Client: The site poses a chemical problem with two halves. Its middle is greasy, built from phenylalanine, isoleucine and proline side chains that want to be covered. Its edges are acidic and polar, and a purely greasy binder would strand them. The target is a helix-turn-helix protein from Oscillospiraceae, and the binder is a minibinder of 92 residues. Here are the two sequences.

Target sequence: MSNKISEENERYMQNLLCNIRLLRLEAGLSVKEMANIVGMEESLLLRLEAGEQADEFDSGHIFRYCHYFHVHPNELFGGWPIRRNAPPEP
Starting binder sequence: MKKEILEELKKIMSMLEDLGDKGEIDERVVIIVDDFKKFLEKYGLEEAVSFDAEPYRHYLGGNSPQGFKIRYNFVSLDIRKLISIIEKEINN

The predicted pose of the binder on its target:
């Protein structure tokens, strides 16, 4: 019997990957610029935005997205496309 | 020594996966996160992953099901990265 919660966790990761691409595009940032901001190689970000999970990706990268865009992790994982309920605080 | 470190790390991952397999992502994930932090400190591996329990507390106050699932995903991500690093070092 397949693990229902594991399928949910996979959806959470796919929601995240789709949302980081959306945030970058809405901000008008190139892949190179975004990768530099979050501290990853450009090639890694290209793979992530293509939907590929990669061993180099970690929680620190996710926190840098949250910091830069003033979003909560729940917003990144919670659904595609991302839905912001309030503006980021200054 | 690396093989023993890897086996201890895989044990932590196994405990996390067991919660996921049973559909029981609950407050027990907090214990596993603490075990992983202690593991990192024991072996001096904090720099190999960007793990930091403080952001978990900042973003994940309270005992909500969503908060436990986020902890599960973050720790799973960091453990997978570290397993990959250690396995590559063993295979060299």
């Amino acid at each position: 019997m397949s693990n229902k919660i594991s399928e949910e966790n996979e959806r959470y990761m796919q929601n995240l990957l789709c949302n980081i691409r959306l945030l970058r595009l809405e901000a008008g940032l190139s892949v190179k610029e975004m990768a530099n901001i979050v501290g990853m190689e450009e090639s890694l970000l290209l793979r992530l935005e293509a939907g590929e999970q990669a061993d180099e990706f970690d929680s620190g990268h996710i926190f840098r997205y949250c910091h830069y865009f003033h979003v909560h992790p729940n917003e990144l994982f919670g659904g595609w496309p991302i839905r912001r309920n309030a503006p980021p605080e200054p | 020594m690396k093989k023993e470190i890897l086996e201890e790390l895989k044990k932590i991952m196994s405990m996390l996966e067991d919660l996921g397999d049973k559909g029981e992502i609950d407050e027990r994930v907090v214990i596993i996160v603490d075990d992983f932090k202690k593991f990192l400190e024991k072996y001096g591996l904090e720099e190999a992953v960007s793990f930091d329990a403080e952001p978990y507390r900042h973003y994940l106050g309270g005992n909500s099901p969503q908060g436990f699932k986020i902890r599960y995903n973050f720790v799973s991500l960091d453990i997978r990265k570290l397993i990959s690093i250690i396995e590559k070092e063993i295979n060299n």

What does the starting design place where?

Consultant: Helix 5 of the binder does most of the work. Its F74 sits in the greasy middle, against the target's S59, I62, F63, P73 and F77, while I70 covers N74 and F77. At one edge, binder K69 pairs with the target's E8 and rests on Y12. At the other, binder K81 forms a salt bridge with D58 and lies along D55 and E56. Helix 4 adds P55 and Y59 against F63. Helix 1 adds G20 and D21 near N3.

One caution covers everything that follows: the structures and the verdicts on binding are both computed, and no experiment stands behind them.

Client: Then start with helix 4. What does Y59H do?

Consultant: This candidate is predicted to be neutral, so the baseline stays as it is. In the baseline, binder Y59 rests on the target's F63, H72 and P73, and its backbone hydrogen-bonds to H72. The model gives no reliable placement for the histidine, so its contacts can't be read. Histidine is also a ring, only smaller and more polar, which may be why little is lost, but the contacts don't settle it.

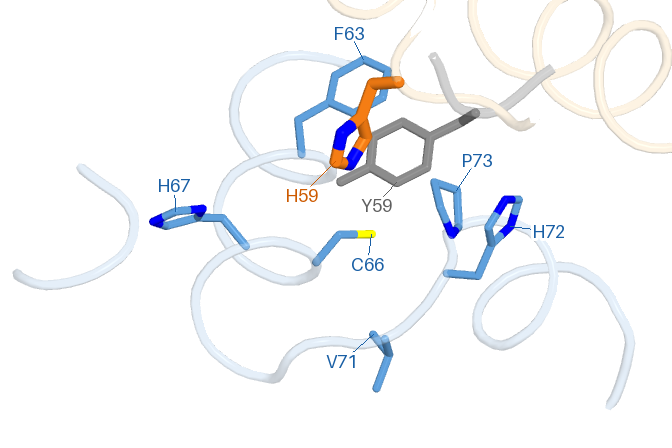
Y59H on the binder, with the old side chain in gray, the new one in orange and target residues F63, C66, H67, V71, H72 and P73 in blue. Only one of the repeated predictions is pictured each time, with dashes for its possible hydrogen bonds; a bond that most other predictions lack is treated as absent in the text.

Client: On helix 5, what about K69Y together with Y72F?

Consultant: By the model, the pair ranks about level with the baseline and isn't carried forward. Y69 keeps the contact with the target's Y12 but gives up the salt bridge to E8. F72 loses the touch on N9 that Y72 had. Elsewhere, binder Y56 now rests on F63, while Y59 loses its backbone hydrogen bond to H72 and I70 lets go of F77. The likely reading is that small gains and losses cancel, and the two substitutions can't be separated.

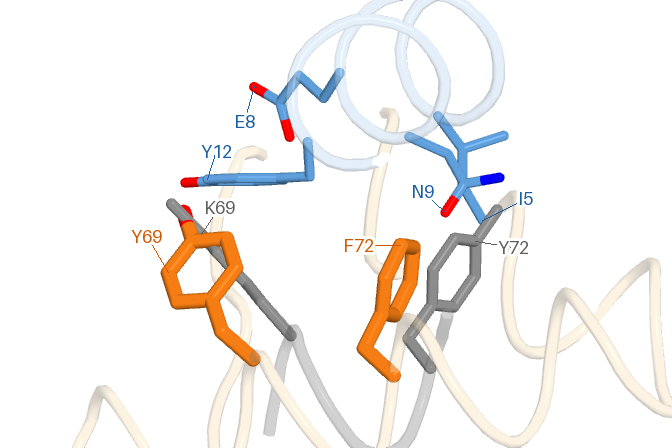
K69Y and Y72F on the binder, near target residues I5, E8, N9 and Y12.

Client: Next, three changes along the same helix: K69R, N73S and L77W.

Consultant: This candidate ranks worse, and the baseline holds. Before the change, K69 pairs with the target's E8, N73 touches N9 and Y12, and L77 sits on F57 and D58. With all three changed, the model no longer commits to a way of docking, so there are no new contacts to compare. Tryptophan is much bulkier than leucine and may not fit at position 77, but nothing here isolates it from the other two.

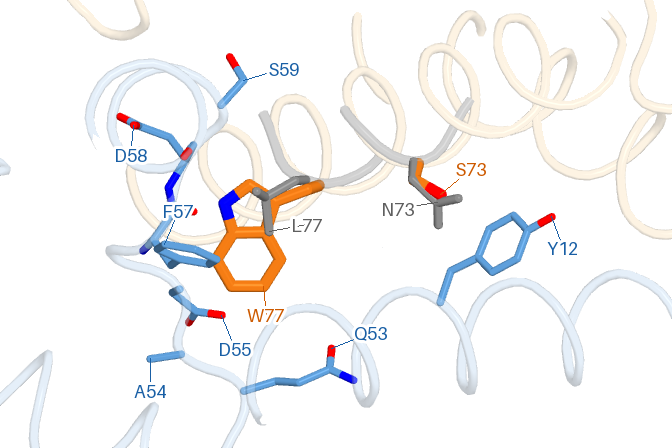
L77W and N73S laid onto the earlier design's pose, near target residues Y12, Q53, A54, D55, F57, D58 and S59.

Client: And V49P, Y59F and L77F as a set?

Consultant: Less likely to bind than the baseline, by the model, so the set is dropped. V49, in helix 3, only grazes the target's D58. Y59 and L77 have the firmer contacts, on F63, H72 and P73 and on F57 and D58. The docked arrangement can't be trusted once all three change. Proline tends to disrupt a helix, so V49P is a plausible culprit, though the blame can't be assigned.

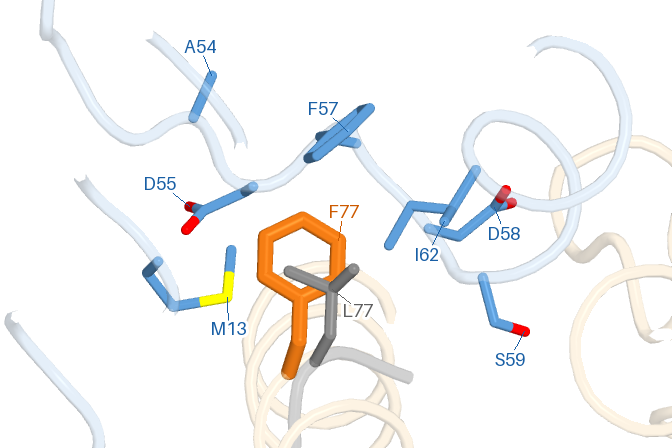
L77F laid onto the earlier design's pose, near target residues M13, A54, D55, F57, D58, S59 and I62.

Client: What of S50T, F74W and S84F?

Consultant: Together they are predicted to be deleterious, and the baseline is unchanged. S50 sits in a loop, lightly touching the target's D58, S59, G60 and R64. F74 fills the greasy middle, and S84 hydrogen-bonds to D55. None of the three replacements has a dependable placement. One possible reason is that phenylalanine at 84 can't offer D55 a side-chain hydrogen bond, but the larger ring at 74 is changed at the same time.

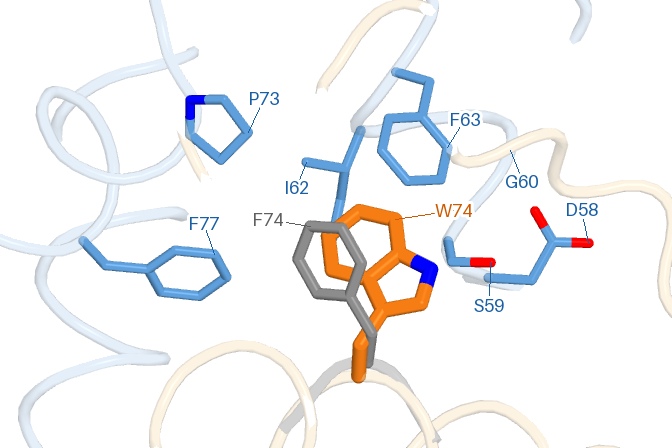
F74W laid onto the earlier design's pose, near target residues D58, S59, G60, I62, F63, P73 and F77.

Client: Now L19M with K81L.

Consultant: That candidate is expected to reduce affinity and isn't kept. L19, on helix 1, has no lasting contact with the target. K81, near the end of helix 5, lies against D55, E56 and D58 and forms a salt bridge with D58. The model finds no trustworthy pose for the pair. Leucine carries no charge to answer those acids, which probably matters, although L19M changes too.

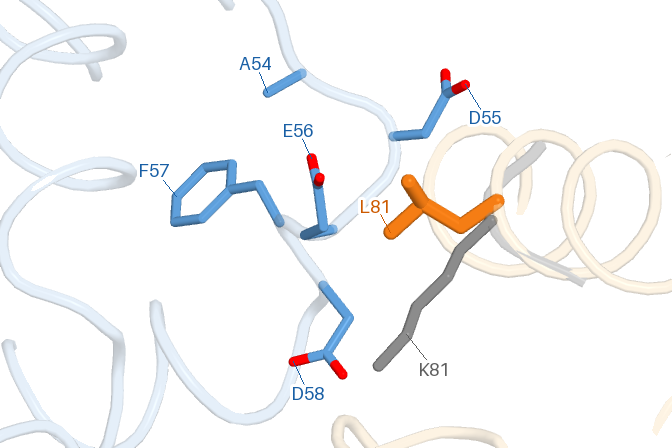
K81L laid onto the earlier design's pose, near target residues A54, D55, E56, F57 and D58.

Client: Turn to S50G and Y56F.

Consultant: The pair ranks better, and both substitutions enter the baseline. G50 still brushes the target's D58 and G60 but no longer reaches S59 or R64. F56, on helix 4, now rests properly on F63, where Y56 had only grazed it. Binder K69 also settles against E8. Losing the hydroxyl probably suits a position facing a greasy ring, but the two changes arrive together, so neither earns the credit alone.

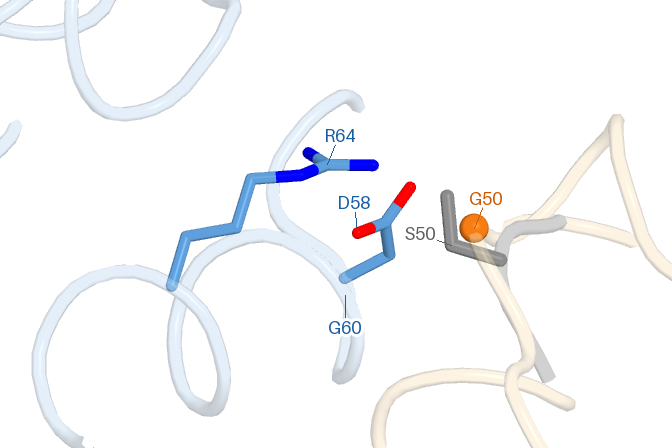
S50G on the binder, near target residues D58, G60 and R64.

Client: On that new baseline, what does K81Y do by itself?

Consultant: It ranks far worse, so K81 stays. The lysine had been lying along the target's D55, E56 and D58, with a salt bridge to D58. The tyrosine has no placement the model stands behind. This is a single substitution, so the predicted loss belongs to it. The likely cause is the missing positive charge in an acidic corner.

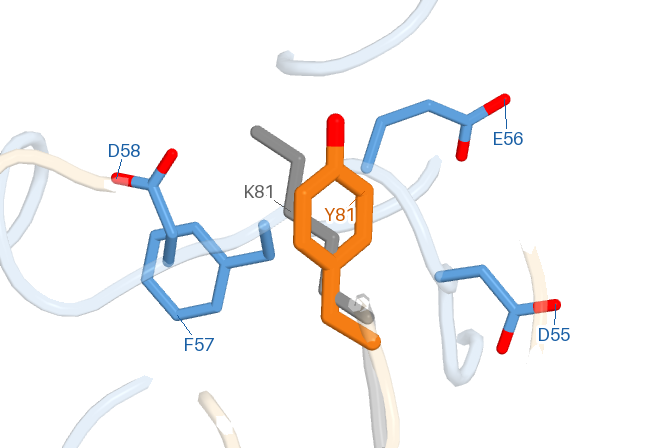
K81Y laid onto the earlier design's pose, near target residues D55, E56, F57 and D58.

Client: And V49R with K69V?

Consultant: This one is less likely to bind, by the model, and is set aside. V49 brushes the target's D58, S59 and G60, while K69 pairs with E8 and rests on Y12. Neither new side chain is placed with confidence. Valine at 69 is both short and uncharged, so it probably offers E8 and Y12 little. The arginine at 49 may also contribute to the drop.

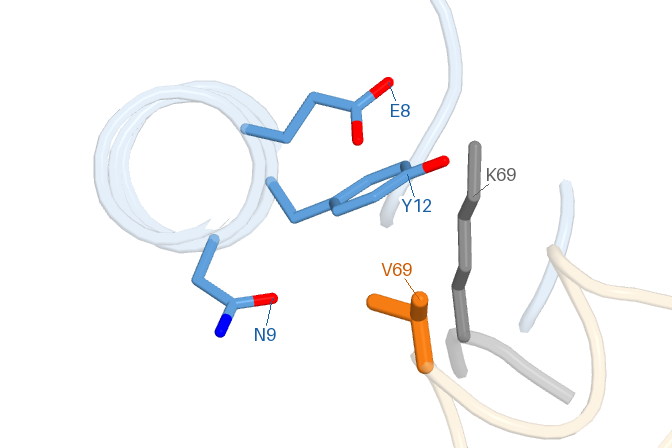
K69V on the binder, near target residues E8, N9 and Y12.

Client: Stay at that position: K69F, alone.

Consultant: It is predicted to be beneficial and joins the baseline. The salt bridge to the target's E8 goes, but F69 reaches I5, E8, N9 and Y12, where the lysine touched only E8 and Y12. Binder N73 gains a contact with F77, and I25 loses its contact with I5. The inference is that a broad aromatic side chain covers this mixed patch better than a single charge does.

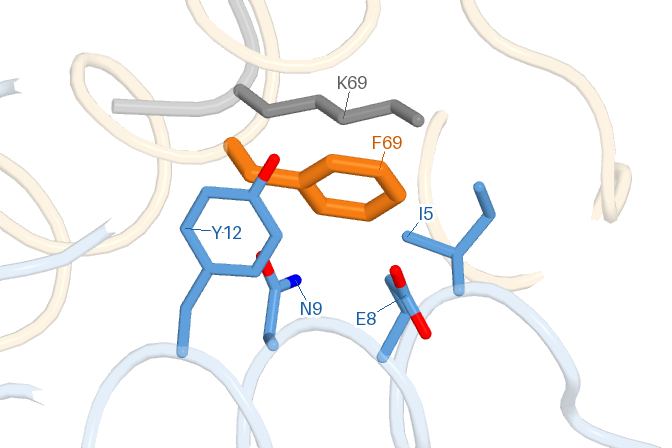
K69F on the binder, near target residues I5, E8, N9 and Y12.

Client: With F69 in place, consider G20L, P65R and F74L.

Consultant: The three together rank far better, and all are carried forward. L20, on helix 1, now covers the target's I5, S6 and N9, where glycine barely met N3 and I5. R65, at the start of helix 5, forms a salt bridge with E8, the acid that K69 used to pair with. L74 keeps S59, I62, F63 and F77 but gives up P73. A greasy side chain beside I5 and a positive one beside E8 both make chemical sense. Still, the size of the gain can't be divided among the three.

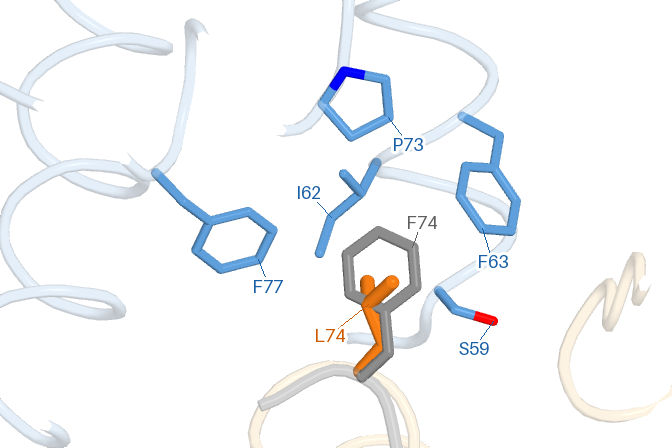
F74L on the binder, near target residues S59, I62, F63, P73 and F77.

Client: Back to helix 1 for D21E.

Consultant: Predicted to be neutral, and not adopted. In this baseline D21 has no steady contact with the target. E21 gains a hydrogen bond to N3, but its backbone makes that bond, not the new side chain. The substitution keeps the same charge and adds only a little length, which may explain the small effect.

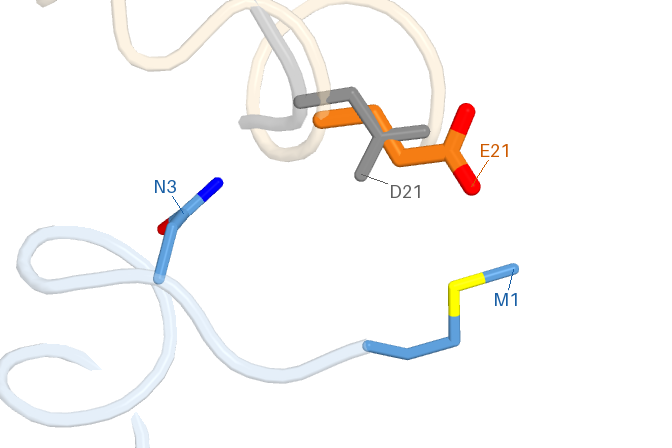
D21E on the binder, near target residues M1 and N3.

Client: What about Y72S combined with D78A?

Consultant: This candidate ranks far worse, and the baseline stands. Y72 touches the target's N9. D78 hydrogen-bonds through its side chain to both the side chain and the backbone of S59. With both changed, the model has no pose worth reading. Alanine can't make side-chain hydrogen bonds, so losing the hold on S59 is a reasonable suspect, though Y72S may share the blame.

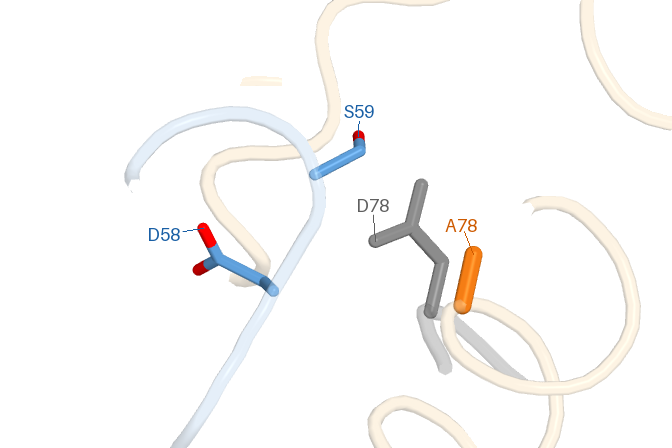
D78A laid onto the earlier design's pose, near target residues D58 and S59.

Client: Then D21E again, this time with Q66E.

Consultant: It ranks about the same as the baseline, so neither substitution is kept. E21 now rests on the target's S2, and E66 stays against Y12 just as Q66 did. Binder I70 loses its contact with Y12. The new charge at 66 has no acidic neighbor among its listed contacts, which may be why it does little harm.

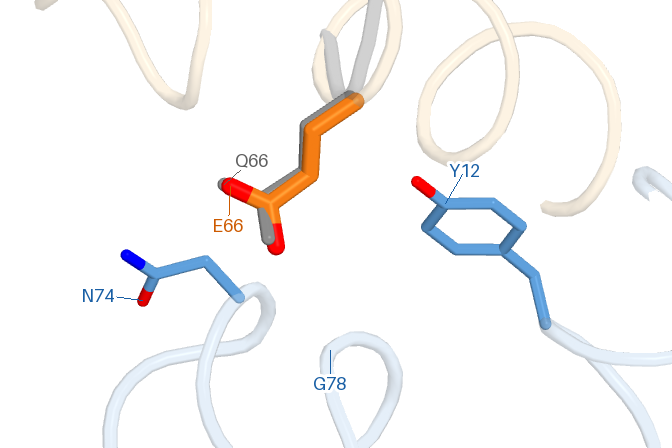
Q66E on the binder, near target residues Y12, N74 and G78.

Client: And G50S with F69K, which would restore two of the original residues?

Consultant: Expected to reduce affinity by a large margin, so G50 and F69 remain. On paper there are gains. S50 hydrogen-bonds to the target's D58 through both side chain and backbone, and K69 recovers the salt bridge to E8. F56 also reaches S59, and Y59 touches F63 and C66. Against that, position 69 gives up I5 and N9, binder R65 loses its own salt bridge to E8, and V49 loses both D58 and a backbone hydrogen bond to G60. Two positive side chains near one acid may simply compete for it. The shares of the two substitutions stay unknown.

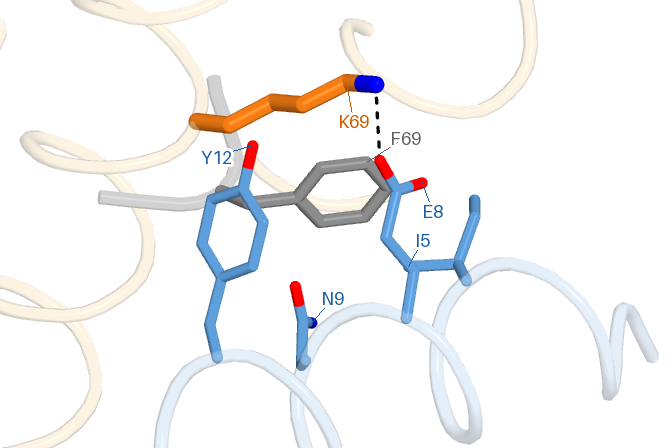
F69K on the binder, near target residues I5, E8, N9 and Y12.

Client: Next, P55G on helix 4 with G67S on helix 5.

Consultant: The pair ranks better and becomes part of the baseline. The direct contacts don't explain it: G55 only skims the target's F63, which P55 had covered, and position 67 has no steady contact before or after. The gains appear nearby. Binder D52 hydrogen-bonds to H67, and Y59 rests on F63 while its backbone bonds to H72. Glycine is more flexible than proline and may let this region settle, but that is a guess, and G67S can't be ruled out as a contributor.

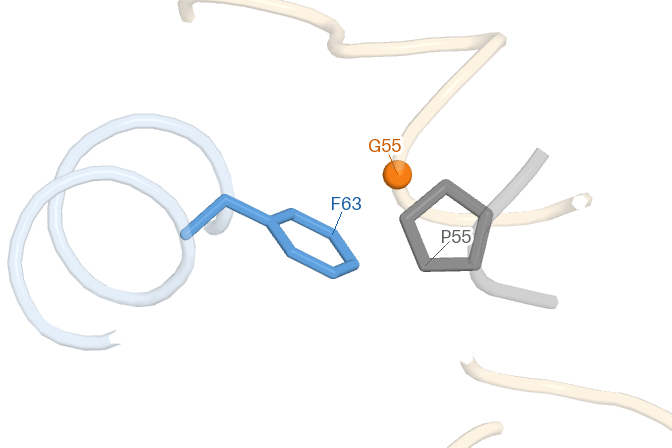
P55G on the binder, near target residue F63.

Client: On that baseline, how do D52N, F56Y and K81N fare together?

Consultant: They are predicted to be deleterious, and none is taken up. N52 keeps F63 but loses the hydrogen bond to the target's H67. Y56 holds F63 and adds S59. N81 touches only D55, without the salt bridge to D58 or the contact with E56. Farther off, L20 loses a backbone hydrogen bond to N3, I25 loses I5 and V49 loses D58. Giving up the positive charge at 81 probably hurts, but all three changes are tangled together.

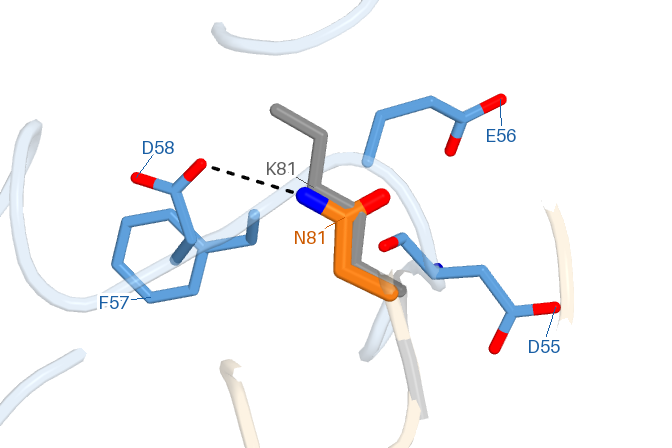
K81N on the binder, near target residues D55, E56, F57 and D58.

Client: What about R57N and S64T?

Consultant: The model sees no real difference, so the baseline keeps R57 and S64. Neither position, one on helix 4 and the other in a loop, has a steady contact with the target before or after. That is probably why the prediction hardly moves.

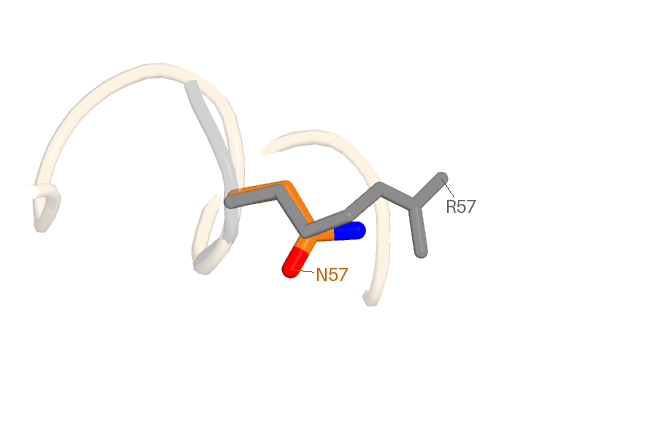
R57N on the binder, with no target residue close enough to be drawn.

Client: And M15K with Q66E?

Consultant: Another neutral prediction, and neither is carried forward. Position 15 on helix 1 stays clear of the target either way. E66 keeps its contacts with the target's Y12 and N74 but loses Q66's hydrogen bond to N74, and I70 again lets go of Y12. These look like modest losses that the rest of the interface can absorb.

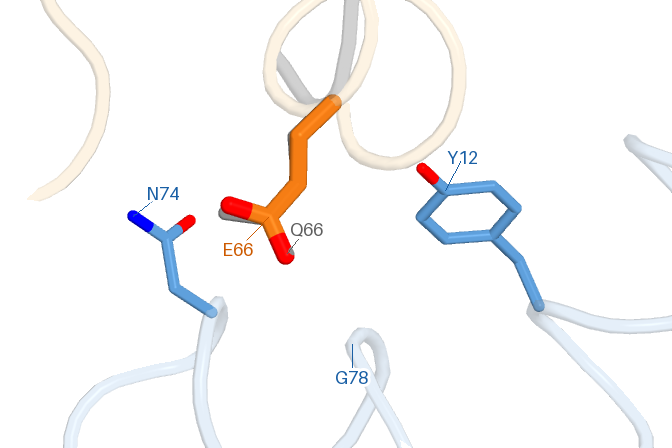
Q66E on the binder, near target residues Y12, N74 and G78.

Client: Which design stands at the end?

Consultant: The one that took in P55G and G67S. Relative to the start it carries G20L, S50G, Y56F, P55G, P65R, G67S, K69F and F74L. It ranks far better than the starting design, and its predicted interface is confident.

Final binder sequence: MKKEILEELKKIMSMLEDLLDKGEIDERVVIIVDDFKKFLEKYGLEEAVGFDAEGFRHYLGGNSRQSFFIRYNLVSLDIRKLISIIEKEINN

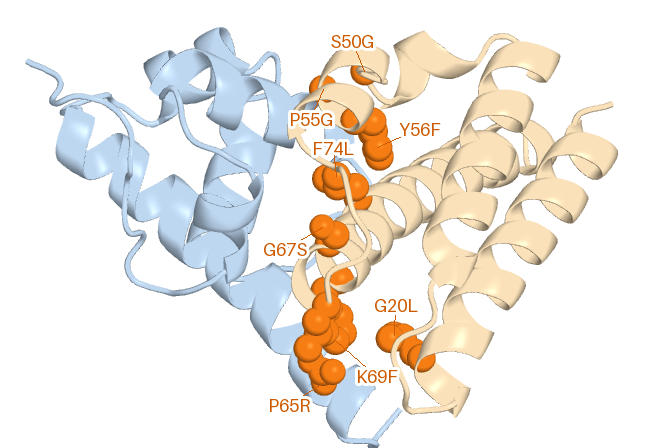
The whole final complex, with the target in pale blue, the binder in pale orange and the side chains that differ from the start as orange spheres.

Client: So what does this target want from a binder?

Consultant: The predictions favor a greasy core on helix 5 with charges placed at its edges. Position 69 is the clearest lesson. Phenylalanine alone improves on lysine by spreading over the target's I5, E8, N9 and Y12. Tyrosine came out neutral alongside another change, while arginine, valine and a return to lysine all appeared in candidates that ranked worse.

In the middle, leucine at 74 covers I62, F63 and F77. It arrived with L20, which covers I5, and R65, which pairs with E8, so the three are best treated as a set. Tryptophan at 74 appeared only in a losing group. Leucine at 77 is worth keeping too, since both larger aromatic replacements came in losing groups.

At the acidic corner, keep lysine at 81. Tyrosine alone ranks far worse, and leucine and asparagine each sat in candidates that lost. Keep aspartate at 78 as well, for its hydrogen bonds to S59, even though the target's D58 is close by with the same charge. The evidence there is a double change.

On helix 4, phenylalanine at 56 suits F63, and glycine at 50 and 55 is favored, all with the doubt that comes from paired substitutions. Y59 belongs against F63 and H72, though histidine there is predicted to be neutral. At 49, avoid proline and arginine, with the same reservation.

Finally, don't expect much from positions without steady contact, such as 15, 57 and 64, where the changes made are predicted to be neutral. And don't judge a candidate by one new bond: S50 and K69 both gained polar contacts with the target, and that candidate still ranked far worse.